The target was a protein annotated as a periplasmic or secreted lipoprotein, possibly a single domain of it.

Target sequence: MPTLYKLVCDEISSKGFEYLKNGKGSHEKWCNKETGKMLLVPHNLKSRHTANGILKDAGIPKKF

Starting nanobody (VHH) binder, numbered sequentially along the chain: QLQLVESGGGLVQPGGSLRLSCEASGFTFSDANLYWYRQAPGKQRELVAFIVEYDTTHYADSVKGRFTISRDNAKNTVYLQMNSLRPEDTAIYYCAKGVQTGTGFEQYWGKGTPVTVSS

Modelled complex:
């Protein structure tokens, strides 16, 4: 069963976001290198609210 | 108060060089993600380069090998060294800072500095 983290990463990857580097506090920086847009993704992503927020910031409709 | 002030633009011949500067204030510069964008007349603004922290950089394919982004944290300044300039590099160049929030990504923009590459 895929984790919420894995599902979110797959979704934002479909919009051109790629892992860039680790950020502070168990967060990762992801970047769309065509636009320069950045997302912070928690490594231990457990909240559906947080997951949907990340999707929204990536231009993806709510899924969780 | 956050401010970004670009300078160094001008008129240059093809094959020439320019160094753009962006002086920043009102935020912790050493931790900031800093960007250069450009917008040519009649076109959409496009990413040119960014620098995350001191040494993580990215360049648009159209400028790789010709442009170099760098930062001087002591001077709160980010630079864009532009070499081997071409007419298609003609644009207004904007410095930007990204602000990551829990609800999104927001950018602050400078006023821009015009660059013209013409014979």
């Amino acid at each position: 069963m895929p984790t919420l983290y894995k599902l979110v990463c797959d979704e934002i990857s479909s919009k051109g976001f790629e892992y860039l580097k680790n950020g502070k506090g168990s967060h990762e920086k992801w970047c769309n290198k065509e636009t320069g847009k950045m997302l912070l993704v928690p490594h231990n992503l457990k909240s559906r609210h947080t997951a949907n927020g990340i999707l929204k910031d990536a231009g993806i409709p709510k899924k969780f | 108060q956050l401010q970004l002030v670009e300078s160094g633009g001008g008129l240059v011949q093809p094959g020439g060089s320019l160094r753009l500067s962006c002086e920043a204030s009102g935020f912790t510069f050493s931790d900031a993600n800093l960007y250069w964008y450009r917008q040519a007349p009649g076109k959409q603004r496009e990413l040119v380069a960014f620098i995350v922290e001191y040494d993580t950089t990215h360049y648009a394919d159209s400028v790789k090998g010709r442009f170099t982004i760098s930062r001087d944290n002591a001077k709160n300044t980010v630079y864009l060294q532009m070499n081997s300039l071409r007419p298609e590099d003609t644009a207004i160049y904007y410095c930007a800072k990204g602000v990551q929030t829990g609800t999104g990504f927001e950018q602050y923009w400078g006023k821009g500095t015009p660059v013209t590459v013409s014979s």

Computation, not experiment, underlies every structure and every effect on binding reported here.

The first mutant carried F50→D in the binder's CDR2, and modeling suggested that it loosened binding relative to the starting design, which served as the initial baseline. The edit replaced a large aromatic ring with a short, negatively charged side chain. Neither design could be placed reliably on the target, so no particular contact could account for the loss.

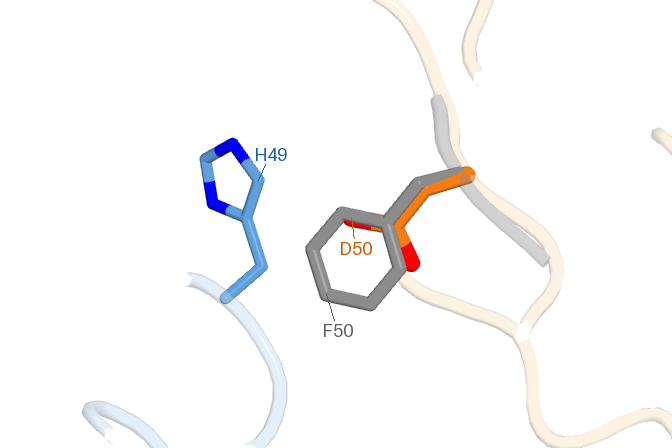
Binder edit F50→D near target H49, with the old binder laid onto the new pose, the old side chain in gray, the new one in orange and the target residue in blue. In every panel, a dashed line is a polar contact in that particular model; some don't hold up in repeat predictions, and the text doesn't count them.

For the F50→E mutant, the predicted strength of binding also shrank. Glutamate carries the same charge as aspartate with a little more reach, and the binding mode remained uncertain. Together, the two mutants suggested that position 50 preferred a nonpolar ring to an acid of either length.

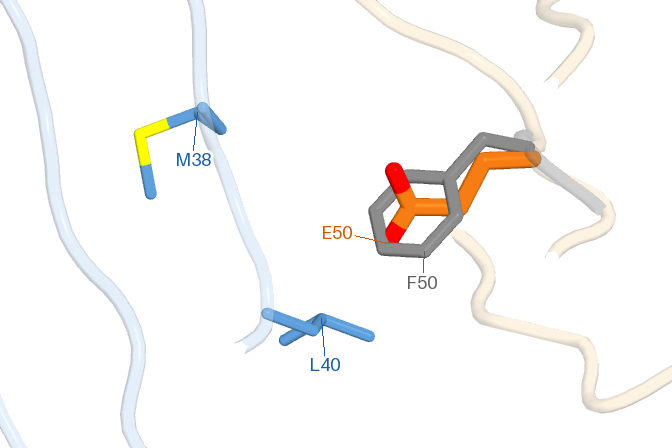
Binder edit F50→E near target M38 and L40, with the old binder laid onto the new pose.

Engagement of the target by the Y35→I/F50→D mutant was predicted to wane. It combined the aspartate at position 50 with a branched aliphatic residue in place of a CDR1 tyrosine. No dependable contacts were available, and since F50→D was unfavorable alone, the result showed only that isoleucine did not rescue it.

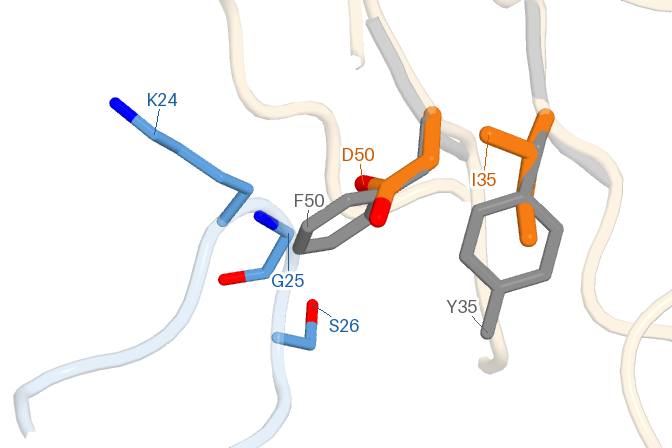
Binder edits Y35→I/F50→D near target K24, G25 and S26, with the old binder laid onto the new pose.

Modeling indicated that E53→Y, in CDR2, weakened binding compared with the baseline. The edit exchanged a negative charge for a bulky, neutral ring. Either change might have mattered, but the binder's position was too uncertain before and after to tell.

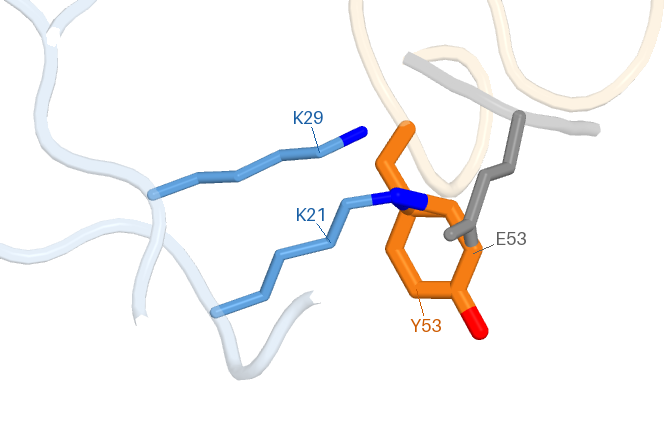
Binder edit E53→Y with target K21 and K29.

For the CDR3 mutant T103→Y/G104→E, the computed strength of binding grew, and the binder now adopted a well-defined position on the target. Binder Y103 formed a main-chain hydrogen bond with the backbone of target strand residue L40 and rested against T50 and I54 of a target helix. Binder E104 formed a salt bridge with target K37, although it also lay against the like-charged target D57. The larger ring at position 103 plausibly helped to seat the loop, but this mutant alone could not separate the two edits. Both were carried forward as the new baseline.

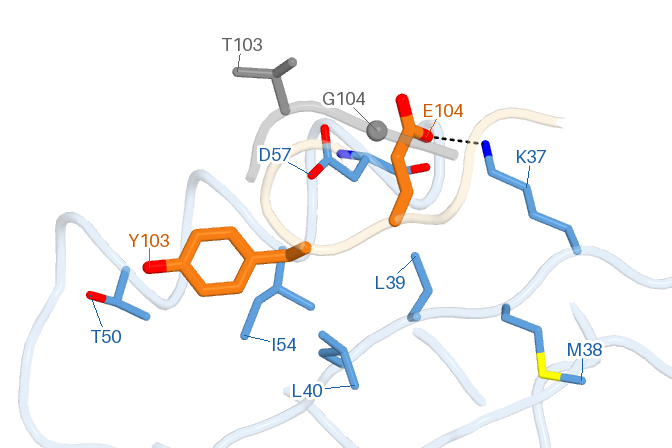
Binder edits T103→Y/G104→E with target K37, L40, T50, I54 and D57 among the residues drawn, and the old binder laid onto the new pose.

Predicted engagement by the V52→W/F105→L mutant fell sharply. In the baseline, binder V52 in CDR2 touched target L20, while binder F105 in CDR3 covered target M38 and L40, all nonpolar strand residues. The mutant no longer had a reliable binding mode. Tryptophan may have crowded the first site, or leucine may have underfilled the second, and their contributions could not be told apart.

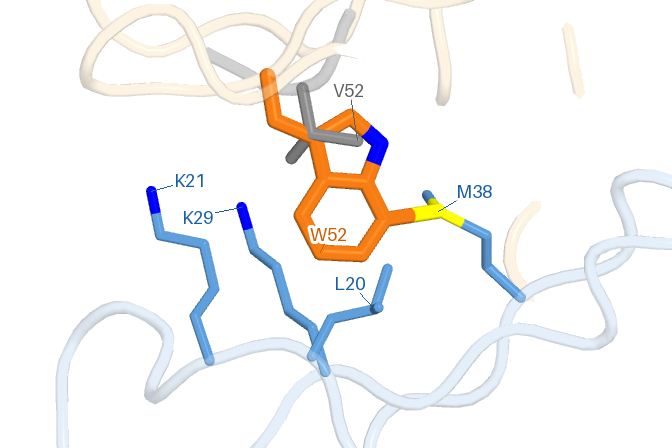
Binder edit V52→W with target L20, K21, K29 and M38.

The model suggested that V52→A greatly loosened binding versus the baseline. Alanine lacks the branch with which valine reached target L20, and the complex became poorly defined. Because shortening a side chain is unlikely to cause a clash, lost hydrophobic contact or lost support for CDR2 was the likelier cause.

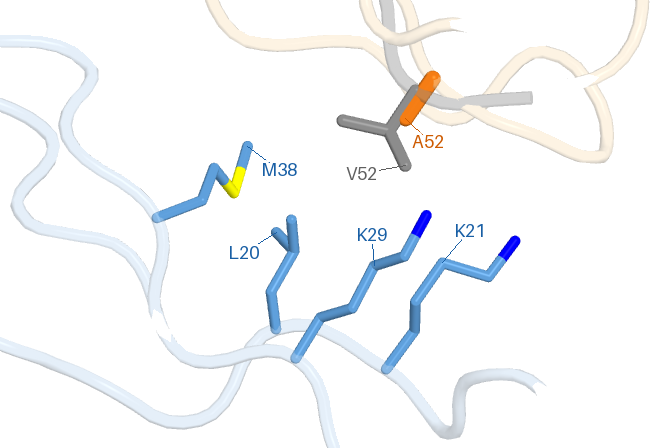
Binder edit V52→A with target L20, K21, K29 and M38, the mutant laid onto the earlier design's pose.

For the Y35→R mutant, the expected strength of binding dropped steeply. Binder Y35 had lain against target G36 and hydrogen-bonded to its backbone, whereas the arginine mutant could not be placed with confidence. Glycine leaves the main chain open to a flat ring. Arginine can also donate hydrogen bonds, but its flexibility and charge probably suited this close approach poorly.

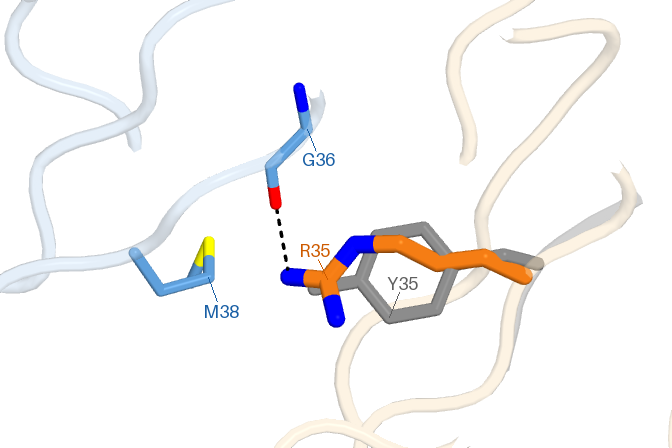
Binder edit Y35→R with target G36 and M38.

Modeled engagement by the CDR2 mutant T56→K waned. Binder T56 had contacted target L20 and K21, with a hydrogen bond to the latter, and the edit left the binding mode unresolved. A long, positive side chain beside target K21 may have been repelled.

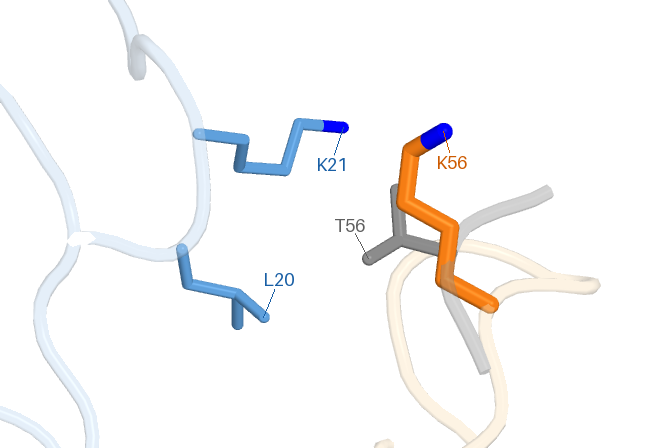
Binder edit T56→K with target L20 and K21.

Modeling suggested that F50→V loosened binding relative to the baseline. Binder F50 had been seated against target C31, K33 and M38, and with valine no trustworthy arrangement emerged. Valine kept the nonpolar character but was presumably too short to span the sulfur-containing side chains and the lysine's aliphatic stem.

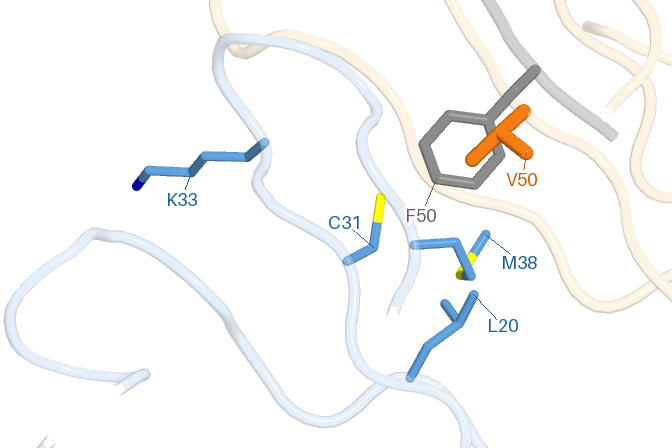
Binder edit F50→V with target L20, C31, K33 and M38.

For the F50→S mutant, the predicted strength of binding shrank markedly. Small, polar serine replaced the ring that had met target C31, K33 and M38, and the binder's placement again became uncertain. The loss was larger than with valine. Along with the earlier acidic mutants, this implied that both size and hydrophobicity mattered at position 50.

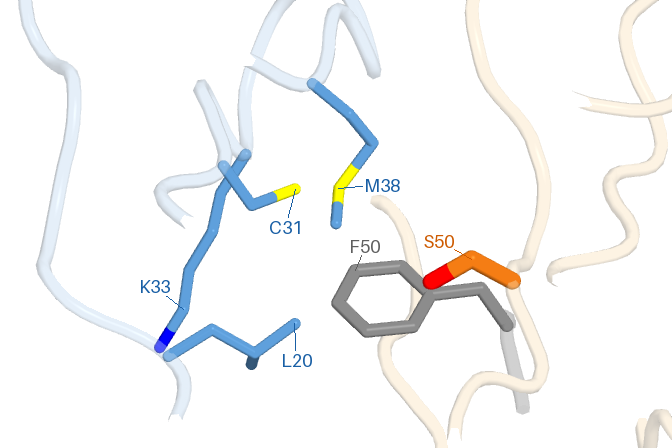
Binder edit F50→S with target L20, C31, K33 and M38.

Engagement by the E104→G mutant was predicted to intensify greatly. Restoring the starting glycine gave up the salt bridge to target K37, but it also removed a carboxylate from beside target D57, and the backbone of binder G104 now hydrogen-bonded to that aspartate. Relief of repulsion, perhaps helped by glycine's conformational freedom, appeared to outweigh the lost ion pair. This mutant became the baseline. It differed from the starting design only by T103→Y, which isolated the tyrosine as the beneficial half of the earlier pair.

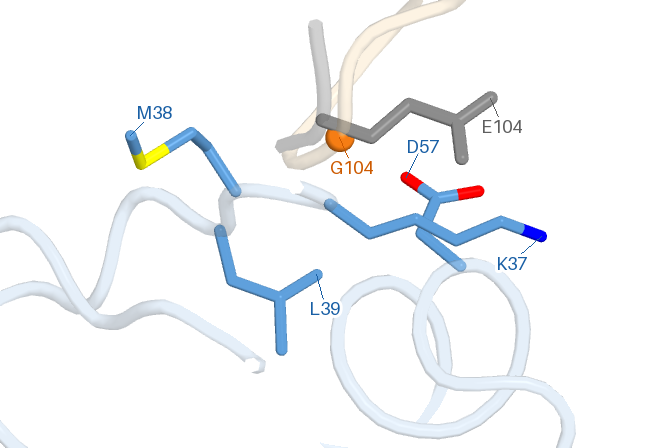
Binder edit E104→G with target K37, M38, L39 and D57.

The modeled complex suggested that E53→D/F105→M weakened binding versus the new baseline. Binder D53 kept the salt bridges that glutamate had made with target K21 and K29. Binder M105 still touched target M38 and added a hydrogen bond between their backbones, but it lost the contact with target L40. Elsewhere, binder Q107 gained a hydrogen bond to the backbone of target G36, while binder F50 lost contact with target M38. Thinner coverage of the nonpolar strand surface may have outweighed the added hydrogen bonds, although neither edit was tested alone.

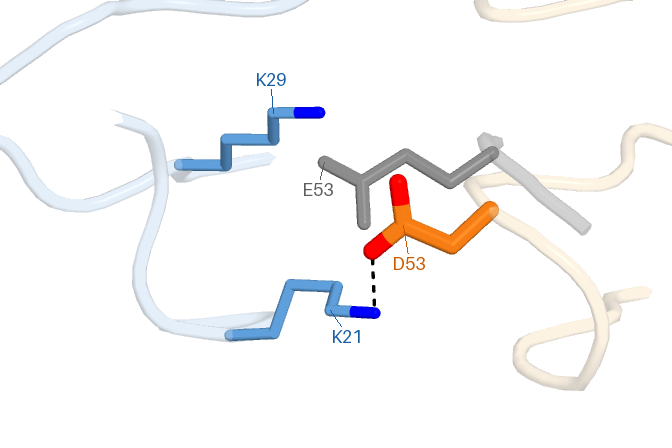
Binder edit E53→D with target K21 and K29.

For the CDR2 mutant D55→E, the computed strength of binding stayed about the same. Binder D55 had formed a salt bridge with target K21, whereas E55 made no lasting contact with the target. The hydrogen bond from binder T56 to the same lysine also disappeared. These polar contacts seemed to contribute little, possibly because binder E53 still paired with that lysine. The baseline kept D55.

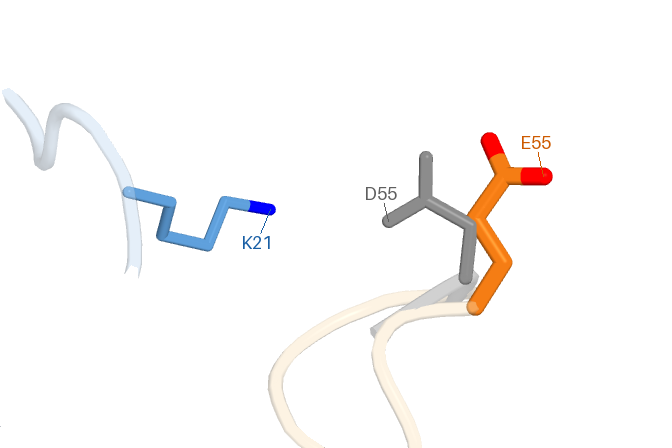
Binder edit D55→E with target K21.

Predicted engagement by the T56→V/Y103→K mutant declined steeply, and the binder shifted on the target. Binder V56 did not sustain the threonine's contacts with target L20 and K21. In the baseline, binder Y103 had lain along target T50, G53 and I54, hydrogen-bonding to T50 and pairing with the backbone of L40. Lysine lost these contacts and retained only the hydrogen bond from its backbone to target D57. Binder F105 also came away from target M38 and L40, and new contacts from binder Q100 to target L39, L40 and D57 did not compensate. Loss of the ring against the helix was a plausible cause, given the earlier benefit of T103→Y, but T56→V may have contributed.

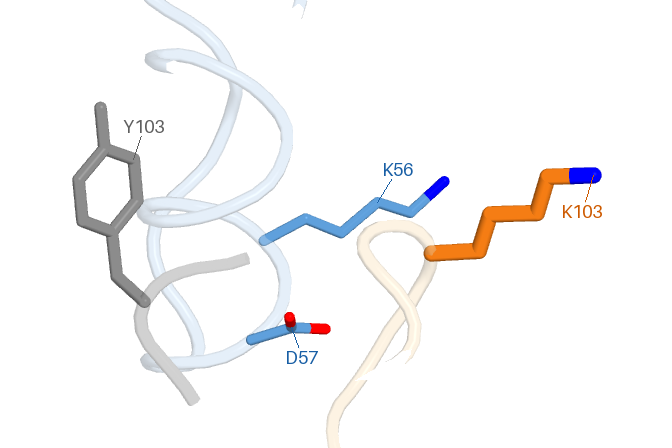
Binder edit Y103→K near target K56 and D57, with the old binder laid onto the new pose.

The modeled complex indicated that Y54→D, in CDR2, tightened binding compared with the baseline. Binder Y54 had made no persistent contact with the target, whereas D54 lay against target K21 and formed a salt bridge with it. The surrounding interface adjusted as well: binder Y35, L47 and F50 gained contacts with target M38, G36 and L20, respectively. In exchange, binder F50 left target K33, and binder T56 lost both its hydrogen bond and its packing with target K21. The gain probably reflected better charge complementarity around that lysine, the rearranged nonpolar contacts, or both. The edit was retained.

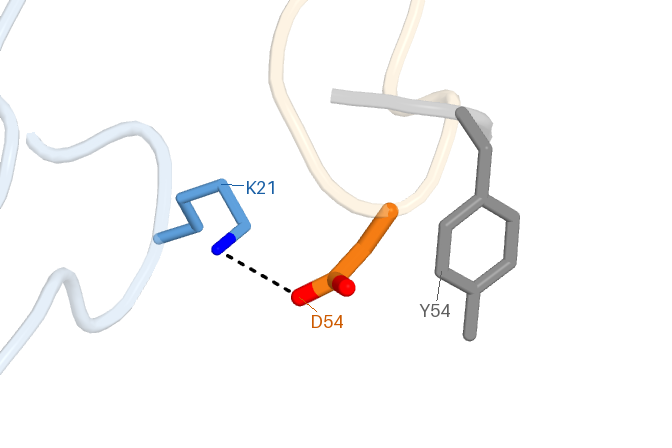
Binder edit Y54→D with target K21.

The best design of the series carried Y54→D/T103→Y. It had a confidently modeled interface and was predicted to bind far better than the starting design.

Final binder sequence: QLQLVESGGGLVQPGGSLRLSCEASGFTFSDANLYWYRQAPGKQRELVAFIVEDDTTHYADSVKGRFTISRDNAKNTVYLQMNSLRPEDTAIYYCAKGVQTGYGFEQYWGKGTPVTVSS

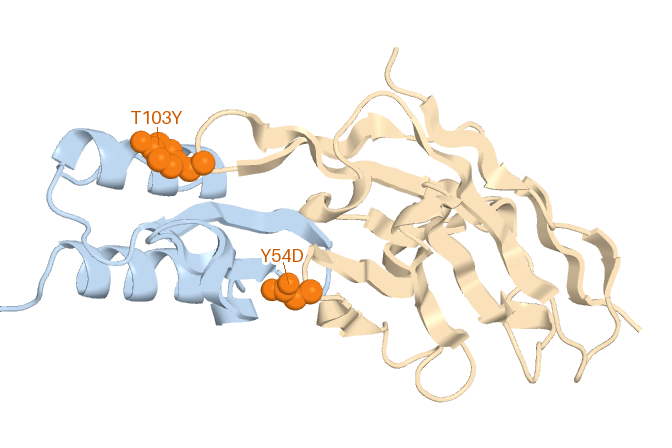
The whole final complex, with the target in pale blue, the binder in pale orange and the side chains changed by Y54→D/T103→Y as orange spheres.

Overall, the predictions favored a binder that covered the target's nonpolar strand residues L20, C31, M38 and L40 and extended onto the adjacent helix. On the binder, this called for a large hydrophobic ring at position 50, valine rather than alanine at 52, and tyrosine at 103, which joined backbone pairing with the strand to contact with the helix. Phenylalanine also appeared preferable at binder position 105, although it was replaced only alongside other edits. Glycine suited binder position 104, where the backbone could hydrogen-bond to target D57, and tyrosine suited position 35, against target G36 and M38.

Around this core, the predictions favored acidic binder residues at positions 53 and 54, both facing target K21 and the former also reaching target K29. Binder position 55 tolerated either acid, and threonine at 56 maintained contact with target L20. Further contacts were modeled but not probed by edits: binder D31 with target K24, binder N33 with target K29, binder H58 with target K33, and the binder's framework residues Y37 and L47 with target T35.

The predictions disfavored small or acidic side chains at binder position 50, alanine at 52, tyrosine at 53, the positive residues tried at 35 and 56, and glutamate at 104 beside target D57. An added salt bridge or hydrogen bond did not appear worthwhile when it brought like charges together or came at the expense of nonpolar coverage.